The surface this binder covers, on a tail fiber assembly protein from Providencia, has two main parts: a loop bearing exposed isoleucines, and a helical patch where aromatic side chains sit beside acidic ones. The binder is a 77-residue minibinder. Every structure here, and every gain, loss or lack of change, is a computational estimate rather than a measurement.

Target sequence: MQLNNFIQYTPDDEKRIQSIQYFISDNGVDFYDSFEEFKLKYKIGFDKQGIIRTVSEDISAIYPLDLSIVDVSSLPTGFNIDGRWIYKNGAIMQYEPSLEESVFLASQQKQLLLEEATAALAPLQDAVGLGIATDEEREQLRAWKEYRVILNRVDTSLAPDIDWPQKPE

Starting binder: SLKGMFYRLMLALISKSKEEIEKFIESLSPEEKELVLEAVEIMTEAKKKGEVSKVEIDDEKMEKIAEALEEFFKKMQ

Predicted complex (target, then binder):
């Protein structure tokens, strides 16, 4: 049994009670009218992104606002309400980024690593430019420059299979 | 539906404090009081067991209970 996208609504009934919440699915089923339809052991609530936000053996324990609800007979090993589990295509599965998302995340990582390298280089270049750099500072400057050159050449379109260069120690 | 209204109102009632529930029960006729007390017991037990959707109550009793609960919750508005 599955009902999608519960929202709060105001019934047009003269018996409407303002202190009571009313919820309806996108196909027009009231949440409390649906209790007997959810017969499988576990009831899971997932958001519009498919992320599972709640689970219960008792449908009456679920707060349905902004969720779709589906029942299932079993839960996967290691299942938890941690934002890493989705309901998709009739199955509960762990969240995996798409290829496009993987490329985007890799591009953000590359940008952060380049910013870090530039920040590490700045005081080292100042020390060299002032003629007061230690031998260790000169070696660190060379190492960070080499790292940044290699990092700039990283092709993020190959995500998730990226060989990130090692940072200088 | 009658059953959906019953679930909604009974679950709202049993989530109230003991004091609030007792106030409501005191406002009822002897017949209504007996019906509501029985329903509170059934629903509280069913909720503890996760069996709320399996509760079976006669439709006539359910209607009387729902009407009493509607009046109570409307007074709280």
């Amino acid at each position: 049994m599955q009902l999608n996208n519960f929202i709060q609504y105001t019934p047009d009934d003269e018996k409407r009670i303002q202190s009571i919440q009313y919820f309806i699915s996108d196909n027009g089923v009231d949440f409390y009218d649906s209790f007997e339809e959810f017969k499988l052991k576990y009831k899971i609530g997932f958001d519009k992104q498919g992320i599972i936000r709640t689970v219960s053996e008792d449908i009456s324990a679920i707060y349905p606002l902004d969720l779709s609800i589906v029942d299932v007979s079993s839960l996967p090993t290691g299942f938890n309400i941690d934002g890493r589990w989705i309901y998709k295509n009739g199955a509960i599965m762990q969240y995996e980024p798409s290829l496009e998302e993987s490329v985007f995340l890799a591009s953000q990582q590359k940008q952060l690593l380049l910013e870090e390298a530039t920040a590490a280089l700045a005081p080292l270049q100042d020390a060299v430019g002032l003629g007061i750099a230690t031998d260790e500072e000169r070696e660190q400057l060379r190492a960070w420059k080499e790292y940044r050159v290699i990092l700039n050449r990283v092709d993020t379109s190959l995500a998730p299979d990226i060989d990130w260069p090692q940072k200088p120690e | 539906s009658l059953k959906g209204m019953f679930y909604r109102l009974m679950l709202a009632l049993i989530s109230k404090s003991k004091e609030e529930i007792e106030k409501f029960i005191e406002s009822l006729s002897p017949e209504e009081k007996e019906l509501v007390l029985e329903a509170v017991e059934i629903m509280t037990e069913a909720k503890k067991k996760g069996e709320v959707s399996k509760v079976e109550i006669d439709d006539e009793k359910m209607e009387k209970i729902a009407e009493a609960l509607e009046e109570f919750f409307k007074k709280m508005q």

The binder's first helix lies against target Ile20, Tyr32, Phe35 and Glu36, while its fourth helix meets target Ile17 and Ile20. Each trial mutates the baseline, the best design so far, which is initially the starting binder. Mutated residues always belong to the binder, and the partners they touch belong to the target.

## Trial 1: Positions 4, 73 and 74

The mutations are Gly4 to Met, Phe73 to Gln and Lys74 to Tyr. Gly4, in the first helix, grazes target Tyr32 and Asp33. In the fourth helix, Phe73 rests on Ile20 and Lys74 on Ile17.

Predicted binding is sharply reduced, and the baseline stays. The variant has no reliable placement on the target, so its contacts cannot be read. Polar glutamine may be a poor cover for isoleucine, or methionine may crowd the space glycine leaves.

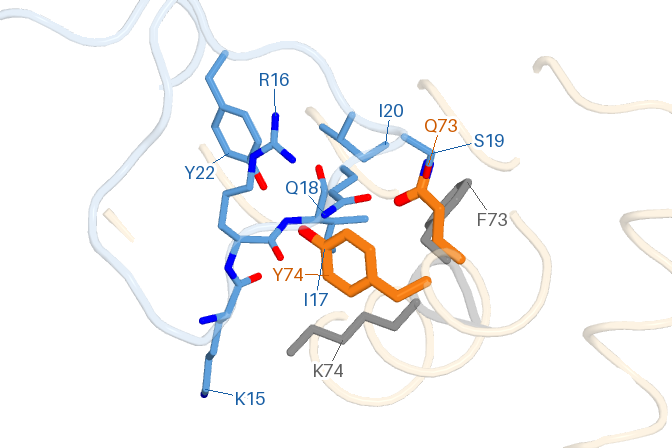
Phe73 to Gln and Lys74 to Tyr near target Ile17 and Ile20, with old side chains gray, new ones orange and target residues blue. Only one of the repeated predictions is pictured each time, with dashes for its possible hydrogen bonds; some don't hold up in repeat predictions, and the text doesn't count them.

## Trial 2: Positions 3, 7 and 52

This trial makes Lys3 to Asn, Tyr7 to Arg and Val52 to Leu. Lys3 forms a salt bridge with target Glu36, while Tyr7 hydrogen-bonds to Glu36 and leans on Phe35. Val52, in a loop, touches Phe35 and Ser60.

The result is a large predicted loss, with no dependable pose. Asparagine cannot keep the lysine's charge pairing, which may matter, but the three effects cannot be separated.

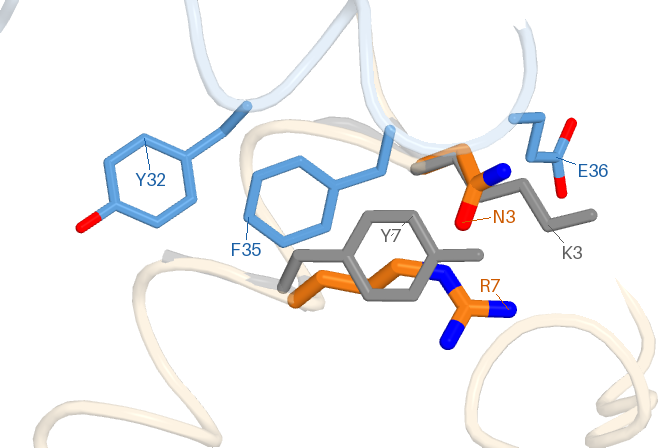
Tyr7 to Arg and Lys3 to Asn beside target Tyr32, Phe35 and Glu36.

## Trial 3: Positions 4, 24 and 73

Here the mutations are Gly4 to Ser, Phe24 to Lys and Phe73 to Leu. Gly4 skims target Tyr32 and Asp33, and Phe73 covers Ile20. Phe24, in the second helix, has no lasting target contact.

Predicted binding falls steeply, and the binder's position becomes uncertain. Even serine may be too big at position 4, leucine offers less surface than phenylalanine, and a charge at 24 could disturb the binder's own fold.

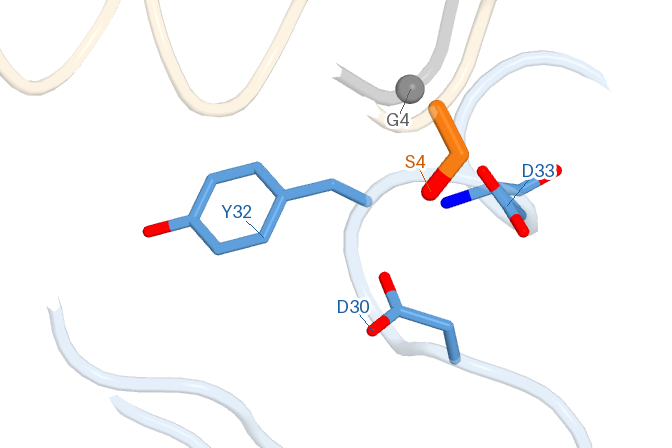
Gly4 to Ser near target Asp30, Tyr32 and Asp33.

## Trial 4: Positions 8, 22 and 76

Arg8 to Lys comes with Glu22 to Leu and Met76 to Glu. Arg8, in the first helix, lies against target Ile20, Tyr22 and Tyr32 and pairs with Asp30. The other two make no steady target contact.

A large predicted loss follows, without a trustworthy pose. Lysine keeps the charge but lacks arginine's flat guanidinium group, which may suit the neighboring tyrosine rings.

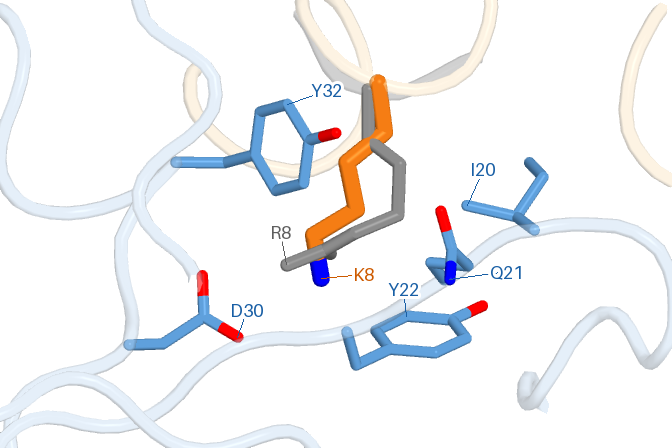
Arg8 to Lys among target Ile20, Tyr22, Asp30 and Tyr32.

## Trial 5: Positions 8, 18 and 76

Arg8 to Lys and Met76 to Glu now accompany Lys18 to Gln, in the binder's second helix. Only Arg8 steadily engages the target, through Ile20, Tyr22, Asp30 and Tyr32.

Predicted binding is again greatly reduced, with no clear placement. Suspicion falls on the mutations shared with trial 4, though either could be responsible.

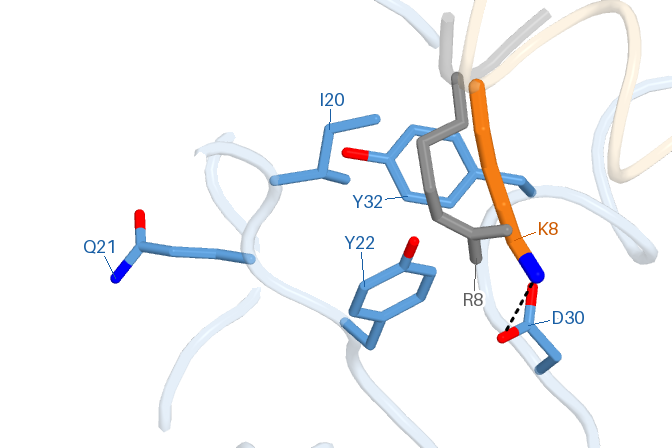
Arg8 to Lys with target Ile20, Gln21, Tyr22, Asp30 and Tyr32.

## Trial 6: Positions 4, 8 and 11

All in the first helix, the mutations are Gly4 to His, Arg8 to Lys and Leu11 to Ile. Gly4 brushes target Tyr32 and Asp33, Arg8 sits among Ile20 and the tyrosines, and Leu11 nestles against Tyr32, Phe35 and Ser60.

The predicted loss is large, and no convincing complex forms. Besides giving up arginine, the variant adds bulk at 4 and moves the branch at 11 closer to the backbone, any of which could spoil the fit.

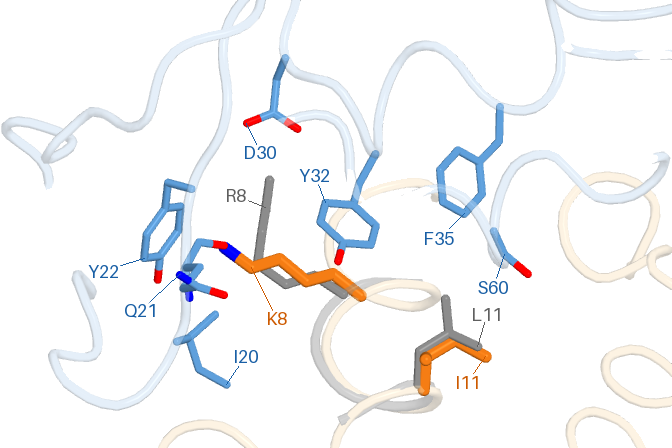
Arg8 to Lys and Leu11 to Ile facing target Ile20, Tyr22, Tyr32 and Phe35.

## Trial 7: Positions 4, 12 and 53

This trial combines Gly4 to Glu, Ala12 to Ser and Ser53 to Ala. Gly4 lightly touches target Tyr32 and Asp33, as Ala12 does Ile20. The loop residue Ser53 rests on Phe35 and Glu36.

Predicted binding drops heavily, leaving the pose unresolved. Glutamate would put a negative charge near Asp33, but neutral replacements also accompany losses, so lack of room at position 4 is the simpler inference.

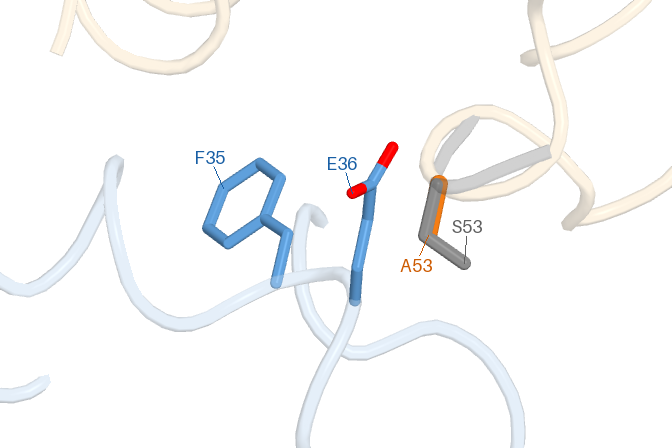
Ser53 to Ala beside target Phe35 and Glu36.

## Trial 8: Positions 3, 74 and 77

The mutations are Lys3 to Met, Lys74 to Thr and Gln77 to Tyr. Lys3 pairs with target Glu36, and Lys74 lies on Ile17. Gln77, at the binder's end, touches Ile17 and hydrogen-bonds to the Gln18 backbone.

The outcome is a large predicted loss with no settled pose. Methionine cannot form the salt bridge and tyrosine is unlikely to reproduce the backbone bond, so both ends may lose anchors.

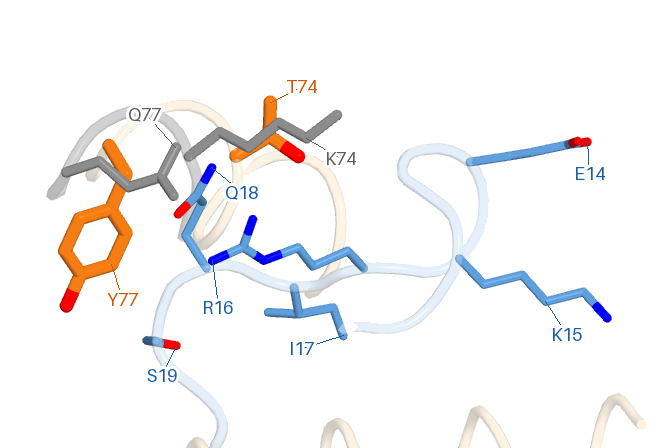
Gln77 to Tyr and Lys74 to Thr along target Glu14 to Ser19.

## Trial 9: Positions 7, 11 and 70

Tyr7 to His joins Leu11 to Gly and Glu70 to Tyr. Tyr7 contacts target Phe35 and Glu36, Leu11 sits against Tyr32, Phe35 and Ser60, and Glu70, in the fourth helix, meets Ile17.

Predicted binding is strongly reduced, and the binder cannot be placed reliably. Glycine at 11 is a plausible cause, since it removes a hydrophobic side chain and tends to destabilize helices.

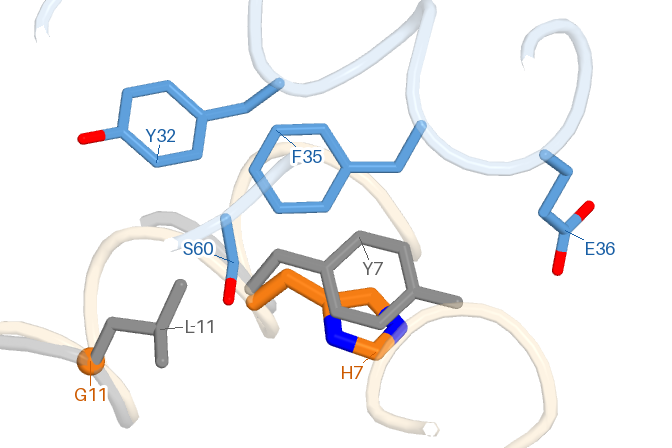
Tyr7 to His and Leu11 to Gly near target Tyr32, Phe35, Glu36 and Ser60.

## Trial 10: Positions 11, 50 and 77

Here Leu11 to Ile is combined with Gly50 to Ala and Gln77 to Met. Leu11 contacts target Tyr32, Phe35 and Ser60, the loop residue Gly50 grazes Glu57 and Asp58, and Gln77 bonds to the Gln18 backbone.

This brings a large predicted loss and no credible pose, so the starting binder remains the baseline. Isoleucine may fit poorly at 11, and methionine lacks glutamine's hydrogen-bonding amide.

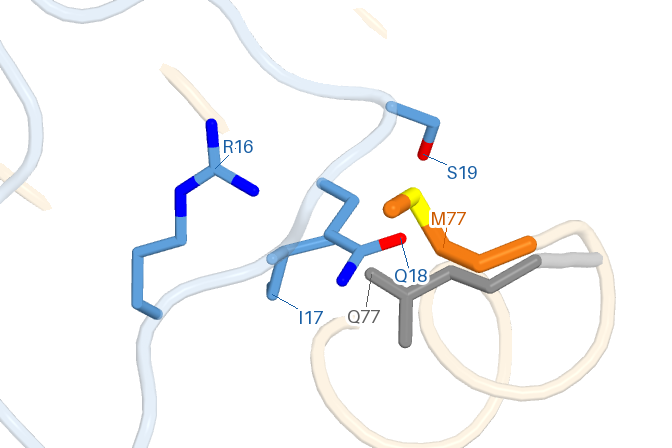
Gln77 to Met beside target Arg16, Ile17, Gln18 and Ser19.

## Trial 11: Positions 7, 27 and 72

The mutations are Tyr7 to Trp, Ser27 to Asp and Phe72 to Val. Tyr7 leans on target Phe35 and hydrogen-bonds to Glu36. Ser27, in the second helix, and Phe72, in the fourth, have no steady partner on the target.

Predicted binding is improved, and all three enter the baseline. Trp7 gives up the Glu36 bond but lies against both Tyr32 and Phe35, while Asp27 and Val72 stay off the interface. Binder Leu9 reaches Ile17, and the backbone of binder Glu51 and Val52 bonds to Asp58, although the loop's packing on Phe35 loosens. The broader ring may suit the aromatic patch, but it is not tested alone.

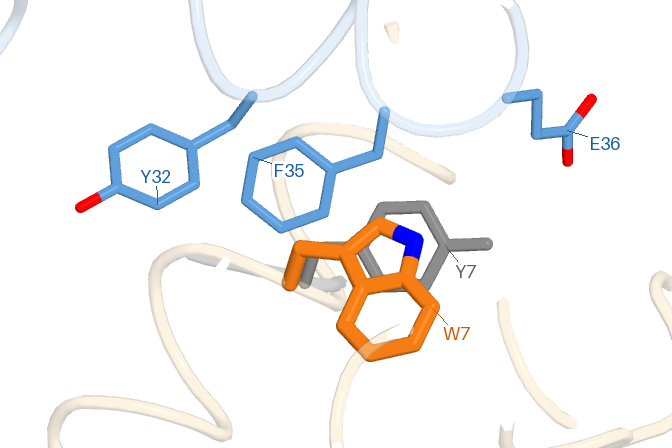
Tyr7 to Trp beside target Tyr32, Phe35 and Glu36.

## Trial 12: Positions 8, 11 and 73

This trial makes Arg8 to Gln, Leu11 to Arg and Phe73 to Leu. Arg8 contacts target Ile20, Tyr22, Asp30 and Tyr32, Leu11 meets Tyr32, Phe35 and Ser60, and Phe73 now spans Ile17 and Ile20.

Predicted binding is far lower, with no dependable pose, and the baseline holds. Shortening 8 and 73 while forcing a charge into the hydrophobic site at 11 probably undermines the central packing.

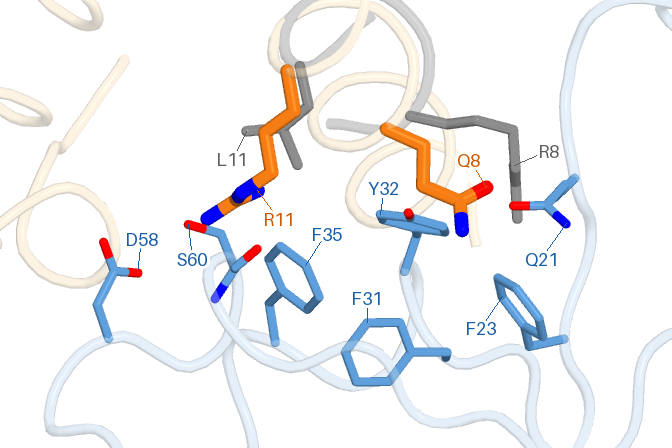
Arg8 to Gln and Leu11 to Arg near target Gln21, Tyr32, Phe35 and Ser60.

## Trial 13: Positions 1, 8 and 9

Ser1 to Arg accompanies Arg8 to Asn and Leu9 to Ile. Ser1 hydrogen-bonds to target Asp33 through both backbone and side chain. Arg8 reaches Ile20, the tyrosines and Asp30, and Leu9 touches Ile17 and Ile20.

The predicted loss is large, the placement is unclear, and the baseline is kept. Asparagine, like lysine and glutamine, may be unable to match arginine's reach and flat tip.

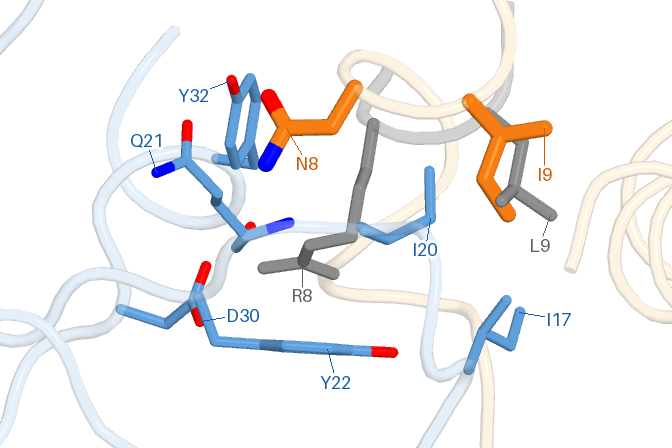
Arg8 to Asn and Leu9 to Ile near target Ile17, Ile20, Tyr22 and Tyr32.

## Trial 14: Positions 5, 70 and 76

The mutations are Met5 to Gln, Glu70 to Ile and Met76 to Leu. In this baseline, Met5 only brushes target Lys15 and Ile17, and Glu70 just grazes Ile17. Met76 has no steady target contact.

The result is a predicted gain, and all three are carried forward. Gln5 hydrogen-bonds to the Lys15 backbone and to Tyr22, while Ile70 settles against Lys15 and Ile17. Leu76 stays off the interface, and binder Gly4 gains a backbone bond to Asp33. Isoleucine plausibly suits the loop's nonpolar surface better than glutamate, though the credit cannot be divided.

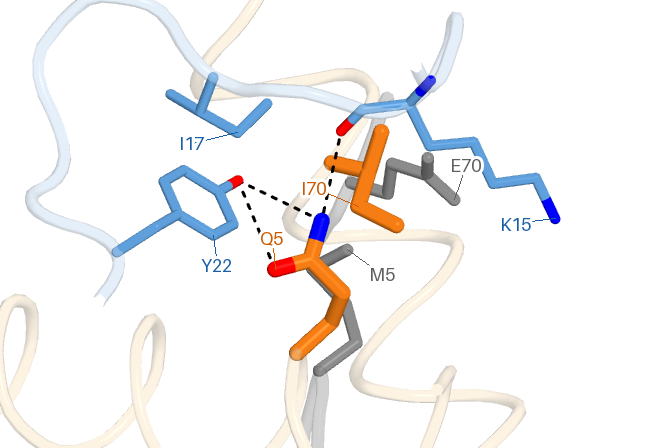
Met5 to Gln and Glu70 to Ile near target Lys15, Ile17 and Tyr22.

## Trial 15: Positions 5, 7 and 72

This trial makes Gln5 to Met, Trp7 to Arg and Val72 to Phe. Gln5 bonds to target Tyr22 and the Lys15 backbone, Trp7 lies on Tyr32 and Phe35, and Val72 has no steady target contact.

Predicted binding is improved, making this the new baseline. Arg7 rests on Phe35, bonds to the Tyr32 backbone and forms a salt bridge with Glu36. Met5 packs against Lys15, and Phe72 remains off the interface. Binder Arg8 trades its Asp30 salt bridge for hydrogen bonds to Tyr32 and the Gln21 backbone, and binder Lys47 pairs with Asp58 as the loop's bonds there disappear.

Arginine seems to serve both the aromatic and the acidic sides of this patch. Its appearance in trial 2 suggests that the loss there comes from the accompanying mutations or the different background.

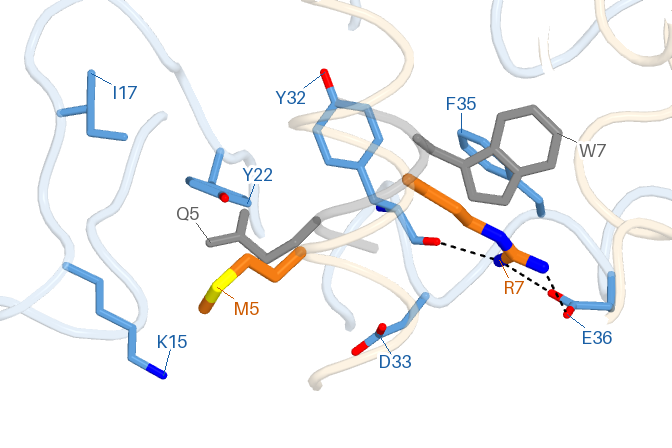
Trp7 to Arg and Gln5 to Met with target Lys15, Tyr32, Phe35 and Glu36.

## What the target wants

The design from trial 15 is the best overall, with a confidently modelled interface and predicted binding far above the start. It retains Tyr7 to Arg, Ser27 to Asp, Glu70 to Ile and Met76 to Leu.

Final binder: SLKGMFRRLMLALISKSKEEIEKFIEDLSPEEKELVLEAVEIMTEAKKKGEVSKVEIDDEKMEKIAEALIEFFKKLQ

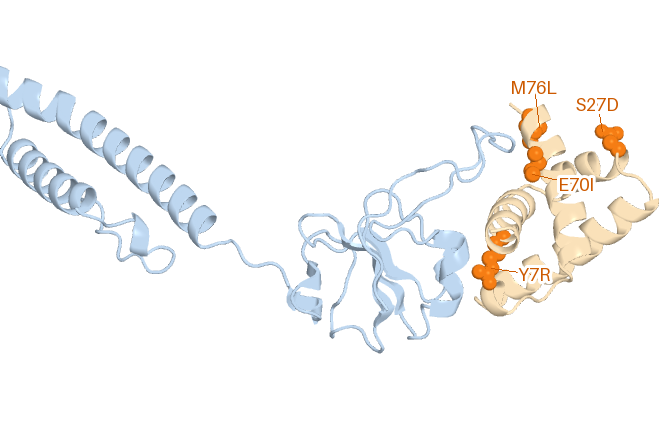
The final complex, with the target pale blue, the binder pale orange and side chains that differ from the start as orange spheres.

Since mutations always come in groups, each preference is an inference. The predictions favor a first helix with glycine at 4, arginine at 8 among target Ile20, Tyr22 and Tyr32, and leucine at 11 against Tyr32 and Phe35. Position 7 suits a long or broad side chain over Phe35, with arginine also joining binder Lys3 in pairing with target Glu36. Position 5 accepts methionine or glutamine.

Along the target's isoleucine loop, the predictions favor hydrophobic cover from binder Ile70 and Phe73, with Lys74 and Gln77 bonding to the target backbone. They argue against adding a side chain at 4, removing the charge at 3, or disturbing 8, 11 and 73, where even lysine for arginine, isoleucine for leucine and leucine for phenylalanine appear only in variants with large predicted losses.